# Mutating a nanobody against bacterial RNA-binding protein S4

The target is bacterial RNA-binding protein S4: MTITSCRIDKWLWAVRIFRTRSLAKEACTKGNVRLNATVAKASSQVKSGDKIAVKLKARSLDLVVLDVLEKRVGASSVVDYCLDVSPPKSTQTALPASRNTAIRDRGAGRPTKRDRRNIDKLRGR

The starting nanobody, numbered sequentially like the target, is: QVQLVESGGGLVQAGDSLTLSCAASGRLLLRVIFGWFRQHPGKEREFVASIESLQGDTYYADSVKGRFTISRDDVKNMVYLQMNSLKPEDTAVYYCAANQEGDDETAPSEYEYWGQGTQVTVSS

Structure prediction before any mutation:
């Protein structure tokens, strides 16, 4: 493969940030993905050296594109394509609101309808 | 290397609730699937529940849906299994496991790291 760019939704899926490409596309549509500080479309092209910020339900990630690809890779190979430069987790414990309201299950064939009730149970119980 | 230590098992009555804990330590990759499995006497380990570390997606075996809840504290690297409305059929050794390489959250063979297990006994 000699590609020098690929779609950001494909890249995010290929490096296993999202389980499916549709979930990656949805994240872009919701404005949860930034490419070089600008809100990205699912079709936005990424190349080596690009910086990607992703807001997820449980955390935020800051990533650097090391290389592009067109296929989903195994977990051990992700480090060849994706560098995680996110702040340490302990600095994120002071950011409660957005993470506490995130949907914990996307419902893609795996229903967990009790997650919202359990969130209240876990927070103070 | 990842190390997993379960706690919170014990003897309870049918209808009771119990929370299992799993402390994870060592080198965790960015994306990790944590799972709870259980083993009934004379049977193979069976999937109970899983949670994925990045998105927080959860999966449950049909036999525990609506009664059990898996959750995670990513600051403390703790994984929990809240078990409500316990039945004698839930009696088993419960194992915490971690899967960093595979995508199949229900297959025990996909999980590289395992705790030693904690016994849960539900009397009628």
């Amino acid at each position: 493969m000699t590609i020098t760019s690929c779609r950001i939704d494909k890249w995010l899926w290929a490096v296993r940030i999202f389980r499916t490409r549709s979930l990656a596309k949805e994240a872009c549509t919701k404005g949860n993905v930034r490419l070089n500080a600008t809100v990205a479309k699912a079709s936005s092209q990424v190349k080596s050296g690009d910086k990607i910020a992703v807001k997820l339900k449980a955390r935020s990630l800051d990533l650097v594109v090391l290389d592009v690809l067109e296929k989903r890779v195994g977990a051990s190979s992700v480090v060849d394509y994706c560098l995680d430069v996110s702040p340490p987790k302990s600095t994120q414990t002071a950011l409660p609101a957005s993470r506490n309201t995130a949907i914990r299950d996307r419902g893609a064939g795996r229903p967990t309808k009790r997650d919202r009730r359990n969130i209240d149970k876990l927070r103070g119980r | 290397q990842v190390q997993l230590v379960e706690s919170g098992g014990g003897l309870v009555q049918a209808g009771d609730s119990l929370t299992l804990s799993c402390a994870a330590s060592g080198r965790l990759l960015l994306r990790v699937i944590f799972g709870w499995f259980r083993q009934h006497p004379g049977k193979e380990r069976e999937f109970v529940a899983s949670i994925e570390s990045l998105q927080g997606d959860t999966y449950y075996a049909d036999s525990v849906k609506g009664r059990f809840t898996i959750s995670r504290d990513d600051v403390k690297n703790m994984v929990y299994l809240q078990m409500n409305s316990l039945k004698p059929e839930d009696t088993a050794v419960y194992y915490c496991a971690a899967n960093q390489e595979g995508d199949d959250e229900t297959a025990p063979s996909e999980y590289e790291y395992w705790g030693q297990g904690t016994q849960v006994t539900v009397s009628s």

All structures and outcomes here are computed predictions, untested by experiment.

## E112->Q

The binder's E112, in CDR3, has no lasting contact with the target. Consider E112->Q, which is predicted to leave binding about where it was. The pose shifts, but glutamine finds no partner either, so this charge seems dispensable. The starting design stays.

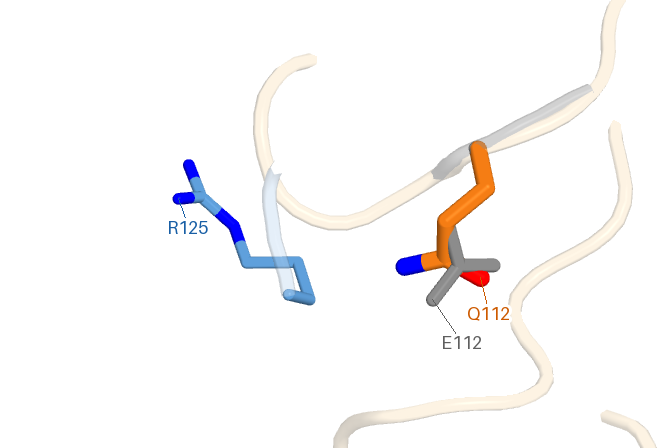
E112->Q near target R125, with the old side chain gray, the new one orange and the target blue. Each close-up shows one of several predicted models, with close polar atoms joined by dashes; the text follows the consensus of the predictions, so the two can differ.

## R31->Y/Q55->E/A107->P

The binder's R31 (CDR1) rests on target R16, close to the like charges of R16, R19 and R72. Its Q55 (CDR2) hydrogen-bonds to the target's I17 backbone and lies against L56, while its A107 (CDR3) has no steady partner. Once all three mutations are introduced, the modelled interaction weakens. No reliable pose emerges and no one mutation can be blamed. All are dropped.

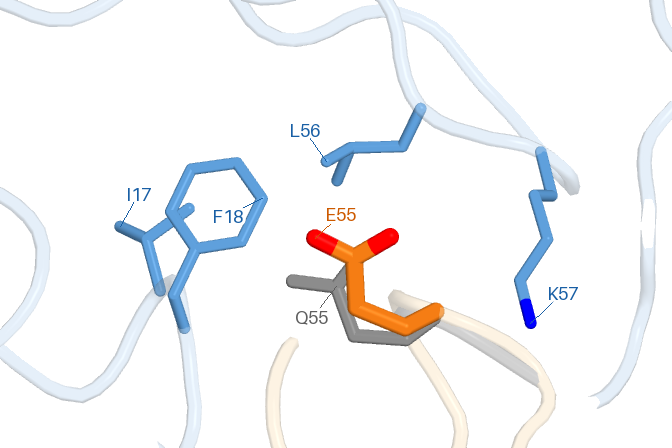
Q55->E overlaid on the earlier pose, beside target I17, F18, L56 and K57.

## L54->I/T58->N/D103->T

In CDR2, L54 sits against target I17 and L61, and T58 grazes target R110 and T112. In CDR3, D103 forms salt bridges with target R16 and R72, and its backbone hydrogen-bonds to R19. As a result of the three mutations, predicted affinity is lost, and the set is discarded. The pose is uncertain; removing an acid from among arginines is a plausible but unisolated cause.

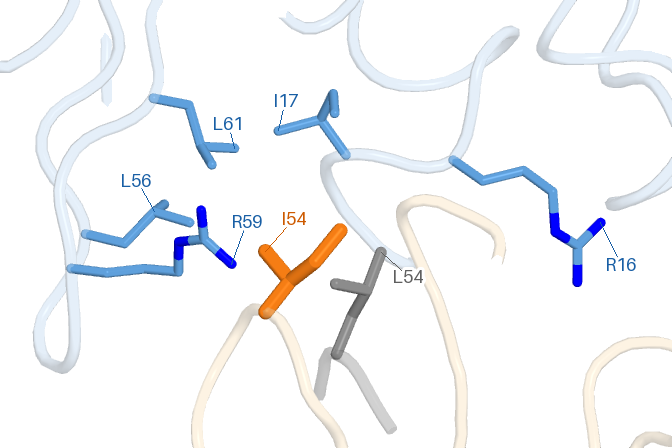
L54->I among target R16, I17, L56, R59 and L61.

## D103->Y

Here the aspartate bridging target R16 and R72 changes alone. Given D103->Y, the variant is expected to fall short of the starting design in binding. It cannot be placed with confidence, but a bulky, neutral ring is probably a poor substitute for a small anion in this basic patch. Aspartate stays.

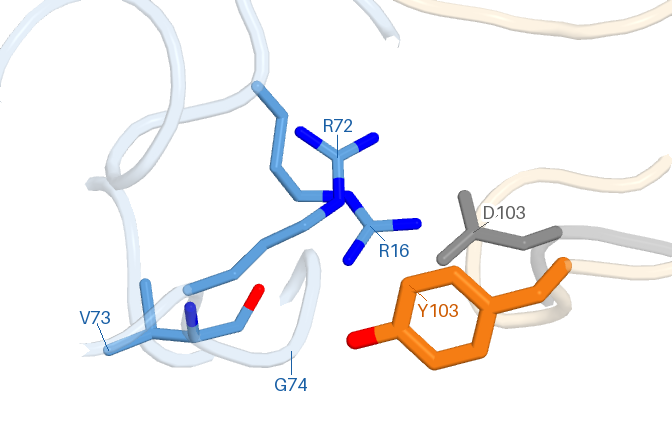
D103->Y overlaid on the earlier pose, near target R16, R72, V73 and G74.

## Y59->F

The binder's Y59, in CDR2, lies against target R110 and hydrogen-bonds to it. The Y59->F variant's affinity is estimated to be close to that of the starting design. This hints that the hydroxyl matters little, although the variant has no dependable pose. It is not adopted.

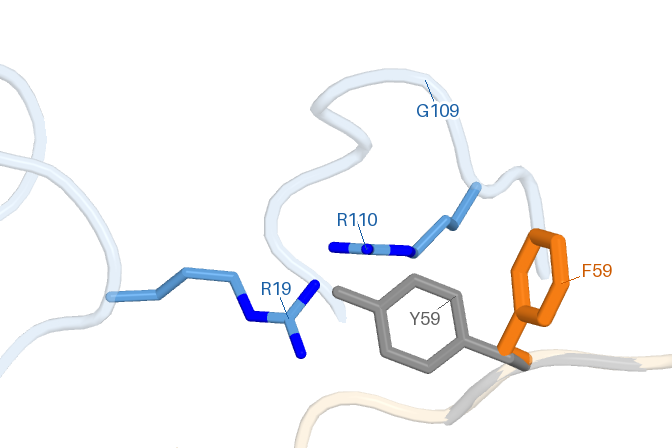
Y59->F overlaid on the earlier pose, near target R19, G109 and R110.

## F34->Y

F34, in CDR1, makes no steady contact with the target. F34->Y is binding-neutral in the prediction. Tyrosine also stays out of contact, and although a shifted pose brings the binder's L30 onto target L61, no clear benefit follows. The starting design remains the best so far.

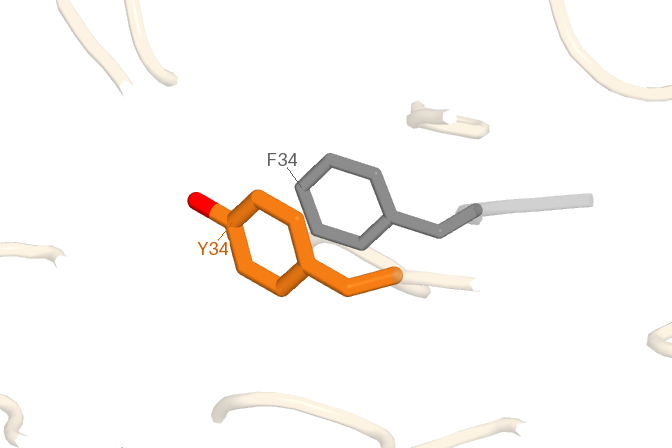
F34->Y, with no target residue close enough to draw.

## D57->V

The binder's D57, in CDR2, only brushes target K57. Consider D57->V, which improves predicted binding and is carried forward. Valine itself has no steady partner, but the pose shifts: the binder's L30 meets target L61, and its L54 gains contact with target R59 and a backbone-to-backbone hydrogen bond with A58. The benefit probably comes from this reseating.

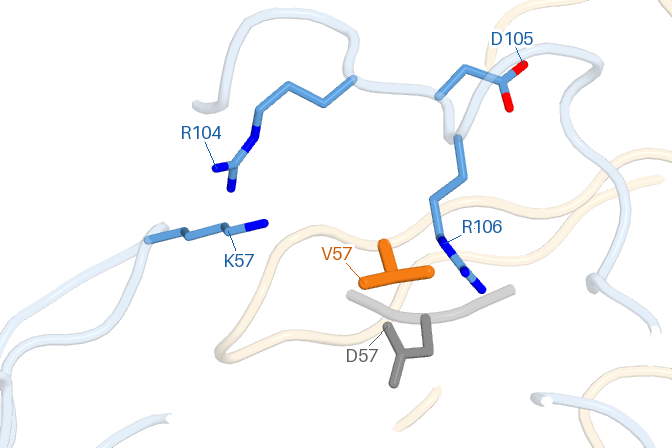
D57->V near target K57, R104, D105 and R106.

## L29->A/Y59->H/T106->I

In the current pose, L29 (CDR1) rests on target A75, while Y59 (CDR2) and T106 (CDR3) have no stable contacts. Once these mutations are introduced, the computed interaction strengthens, giving a new best design so far. A29 only skims target A75, H59 and I106 find no steady partners, and the binder's framework V75 settles against target S90 as the pose moves. These contacts do not explain the gain or single out a mutation.

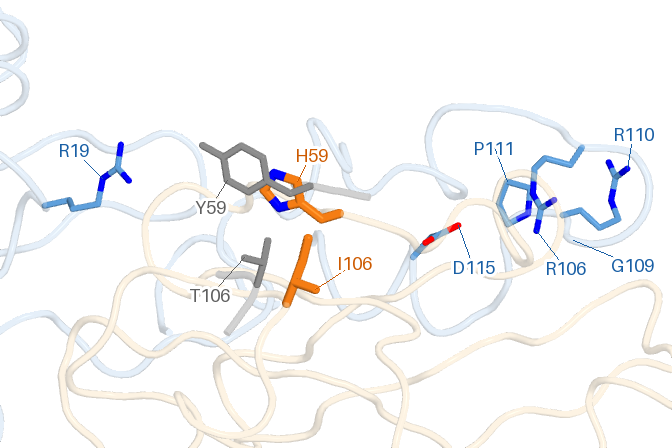
Y59->H and T106->I near target R19, R106, R110 and D115.

## R31->N

The binder's R31 now sits near the positive charges of target R19 and R72. As a result of R31->N, predicted affinity drops, and arginine is retained. Asparagine hydrogen-bonds to the backbone of target R16 and I17, and the binder's Q55 reaches target F18. However, the pose moves, separating binder L30 from target D84 and binder L54 from target A58 and R59. Relieving an apparent charge clash seems to cost more elsewhere than it gains locally.

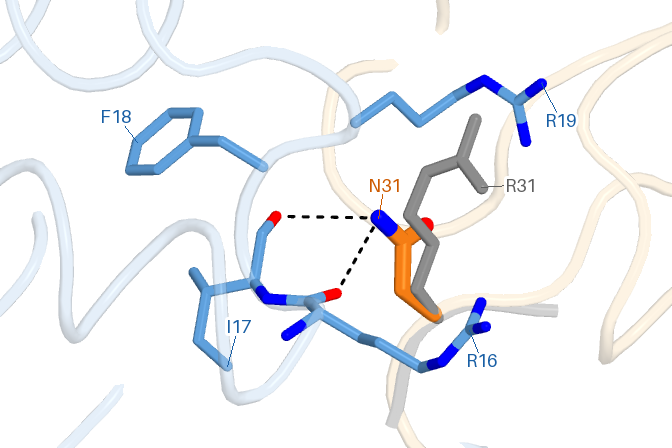
R31->N beside target R16, I17, F18 and R19.

## Q55->L

The binder's Q55 now lightly touches target F18, L56, K57 and A58. Given Q55->L, the variant is expected to bind far less well than the best design so far, and it is dropped. No trustworthy pose is found. Such light contacts do not explain so large a loss, though a branched, nonpolar group may suit this partly polar edge poorly.

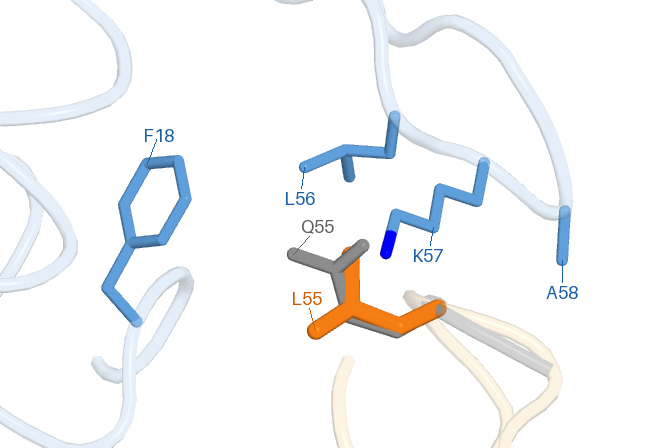
Q55->L overlaid on the earlier pose, beside target F18, L56, K57 and A58.

## Q55->E

The same glutamine, at the edge of the target's L56 to A58 loop, becomes an acid of similar shape. The Q55->E variant's affinity is estimated to be lower than that of the best design so far. Glutamate lies against target L56 without forming a salt bridge to K57. In the shifted pose, binder Y60 and D73 reach target A108 and T91, but binder L54 loses its backbone bond to A58. Glutamine stays; taken with the leucine result, this suggests that the position prefers a neutral, polar group.

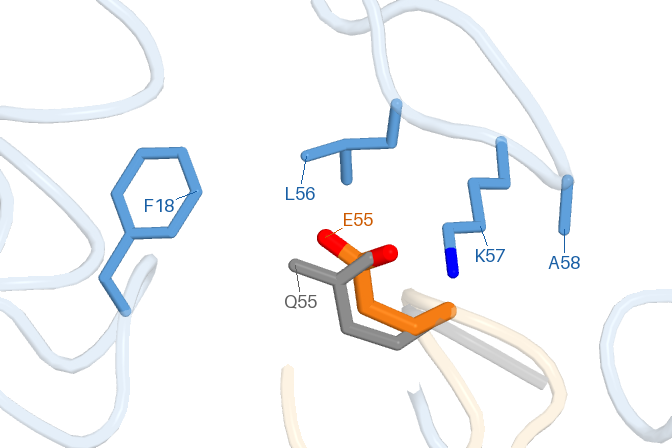
Q55->E in the new pose, beside target F18, L56, K57 and A58.

## L54->W/E101->H/D103->I

The binder's L54 nestles among target I17, L56, R59 and L61 and bonds to the A58 backbone. Its E101 (CDR3) pairs with target R16 by a salt bridge and a backbone hydrogen bond, lies against G74 and A75, and bonds to the A75 backbone. Its D103 rests on target R19. The triple mutation is a large predicted loss for binding and is rejected. With no credible pose, crowding by tryptophan and the removal of two acids remain inseparable explanations.

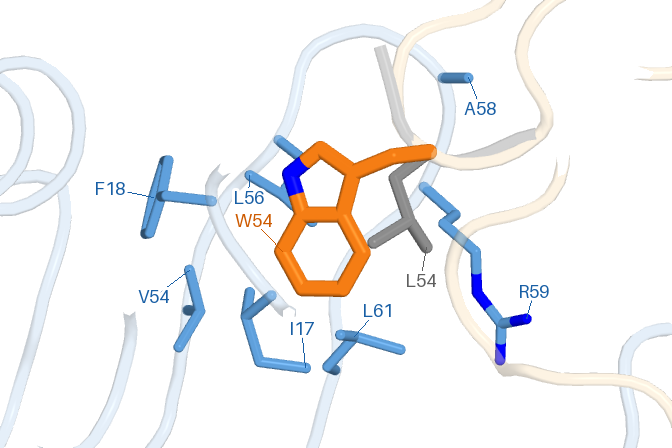
L54->W overlaid on the earlier pose, among target I17, L56, A58, R59 and L61.

## L30->P

The binder's L30, in CDR1, touches target I17 and D84. Consider L30->P, which worsens predicted binding and is not kept. Proline holds on to I17 but trades D84 for target V78. The shifted pose brings binder A29 and Q100 onto target A75, and also puts the binder's framework R72 near target R59. That repulsion, or proline's shorter reach and rigid backbone, may account for the loss.

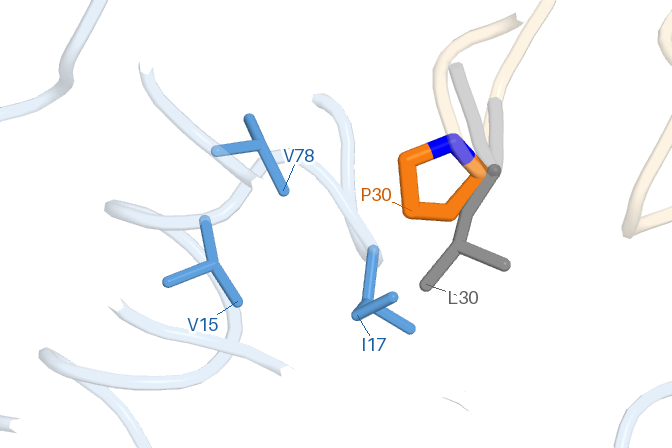
L30->P in the new pose, near target V15, I17 and V78.

## D103->A

In the best design so far, D103 simply leans on target R19. Once D103->A is introduced, the modelled interaction weakens sharply, with no well-defined pose. Aspartate stays. As with tyrosine, the likely cause is the loss of negative charge near the target's arginines, which can matter even without a steady salt bridge.

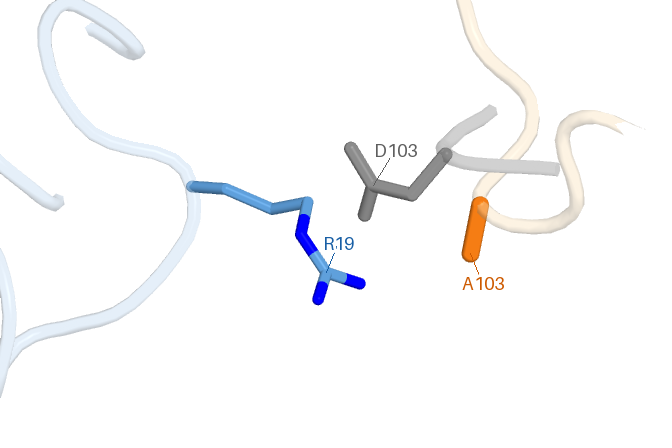
D103->A beside target R19.

## E101->Q

The binder's E101 engages target R16, G74 and A75, and glutamine offers nearly the same shape without the charge. As a result of E101->Q, much predicted affinity is lost, so glutamate remains. The hydrogen bonds to R16 and A75 survive, but the salt bridge and the packing on G74 and A75 disappear. The neighboring binder residue Q100 also loses its backbone bond to R16. The charge appears to help seat this stretch of CDR3.

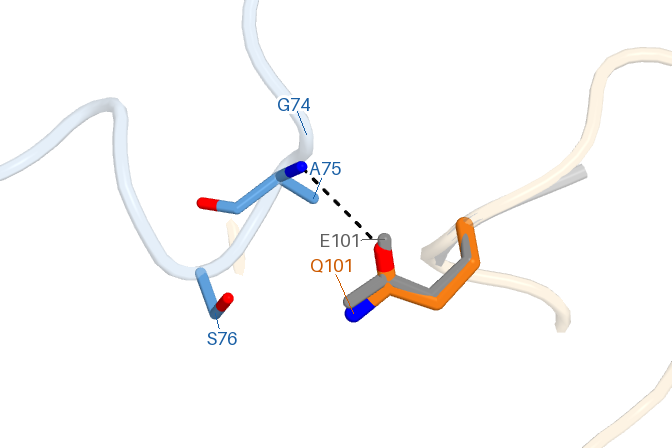
E101->Q in the new pose, near target G74, A75 and S76.

## V57->D

The binder's V57 has no steady contact, and this mutation restores the original residue. Given V57->D, the variant is expected to surpass the best design so far in binding, and it is adopted. Aspartate now forms a salt bridge with target K57, which it once only brushed. Binder Q55 also settles on K57, although binder L30 leaves target I17. The mutations at 29, 59 and 106 have probably changed the seating enough to make this acid useful.

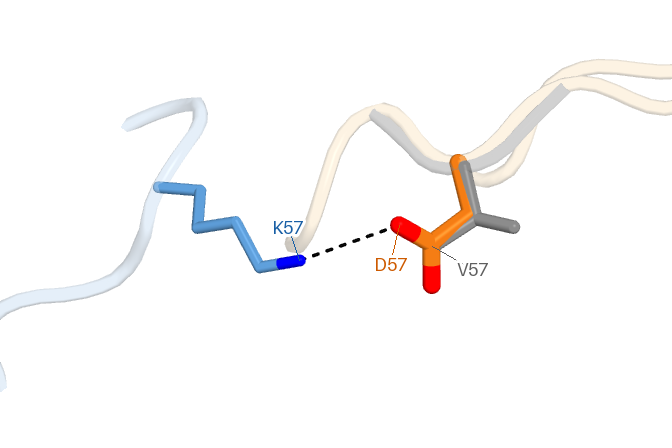
V57->D in the new pose, beside target K57.

## L30->G/R31->A/L54->F

The binder's L30 rests on target D84, and its R31 lies against R19 amid the target's arginines. Its L54 retains its place among target I17, L56, R59 and L61 and its backbone bond to A58. The triple variant's affinity is estimated to be far lower than that of the best design so far, and it is set aside. The pose is unresolved. Trimming two CDR1 side chains and enlarging L54 could each contribute.

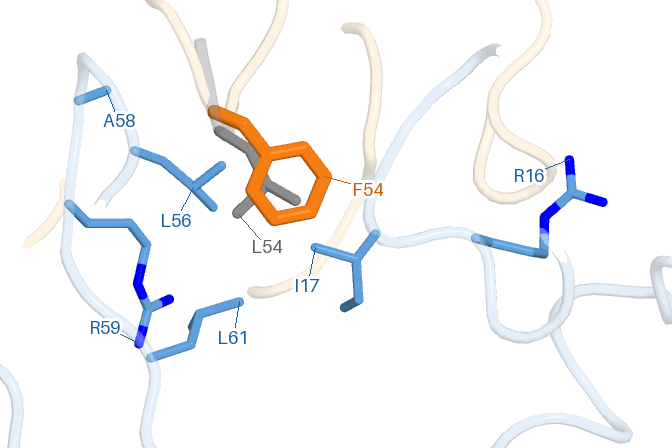
L54->F overlaid on the earlier pose, among target I17, L56, A58, R59 and L61.

## The best design overall

The best design carries L29->A/Y59->H/T106->I, with aspartate restored at 57. It is predicted to bind far better than the starting nanobody, with moderate confidence in its interface.

Its sequence is: QVQLVESGGGLVQAGDSLTLSCAASGRLALRVIFGWFRQHPGKEREFVASIESLQGDTHYADSVKGRFTISRDDVKNMVYLQMNSLKPEDTAVYYCAANQEGDDEIAPSEYEYWGQGTQVTVSS

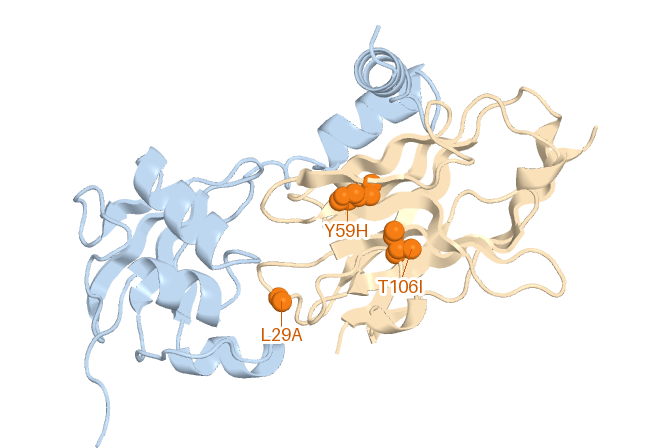
The final complex, with the target pale blue, the binder pale orange and the side chains that differ from the start as orange spheres.

## What this target wants from a binder

The predictions favor acids facing the target's basic surface. In CDR3, E101 sits by target R16, G74 and A75, supported by the backbone of Q100, while D103 touches target R19 and pairs with R72. In CDR2, D57 pairs with target K57, a benefit that depends on the rest of the design. The framework adds D74, paired with target K89, and T69, against target L122, though neither is tested by mutation.

The predictions also favor keeping the binder's L54 among target I17, L56, R59 and L61, with its backbone bonded to A58, although its replacements all come with other mutations. Beside it, position 55 does best as a neutral, polar glutamine. In CDR1, leucine is preferred to proline at 30, and arginine to asparagine at 31 despite the nearby positive charges. A29, H59 and I106 are supported only as a set.

The changes to avoid, by these predictions, are neutralizing E101 or D103, placing leucine or glutamate at 55, and adding a local contact at the expense of the way CDR2 sits on the target's L56 to R59 loop.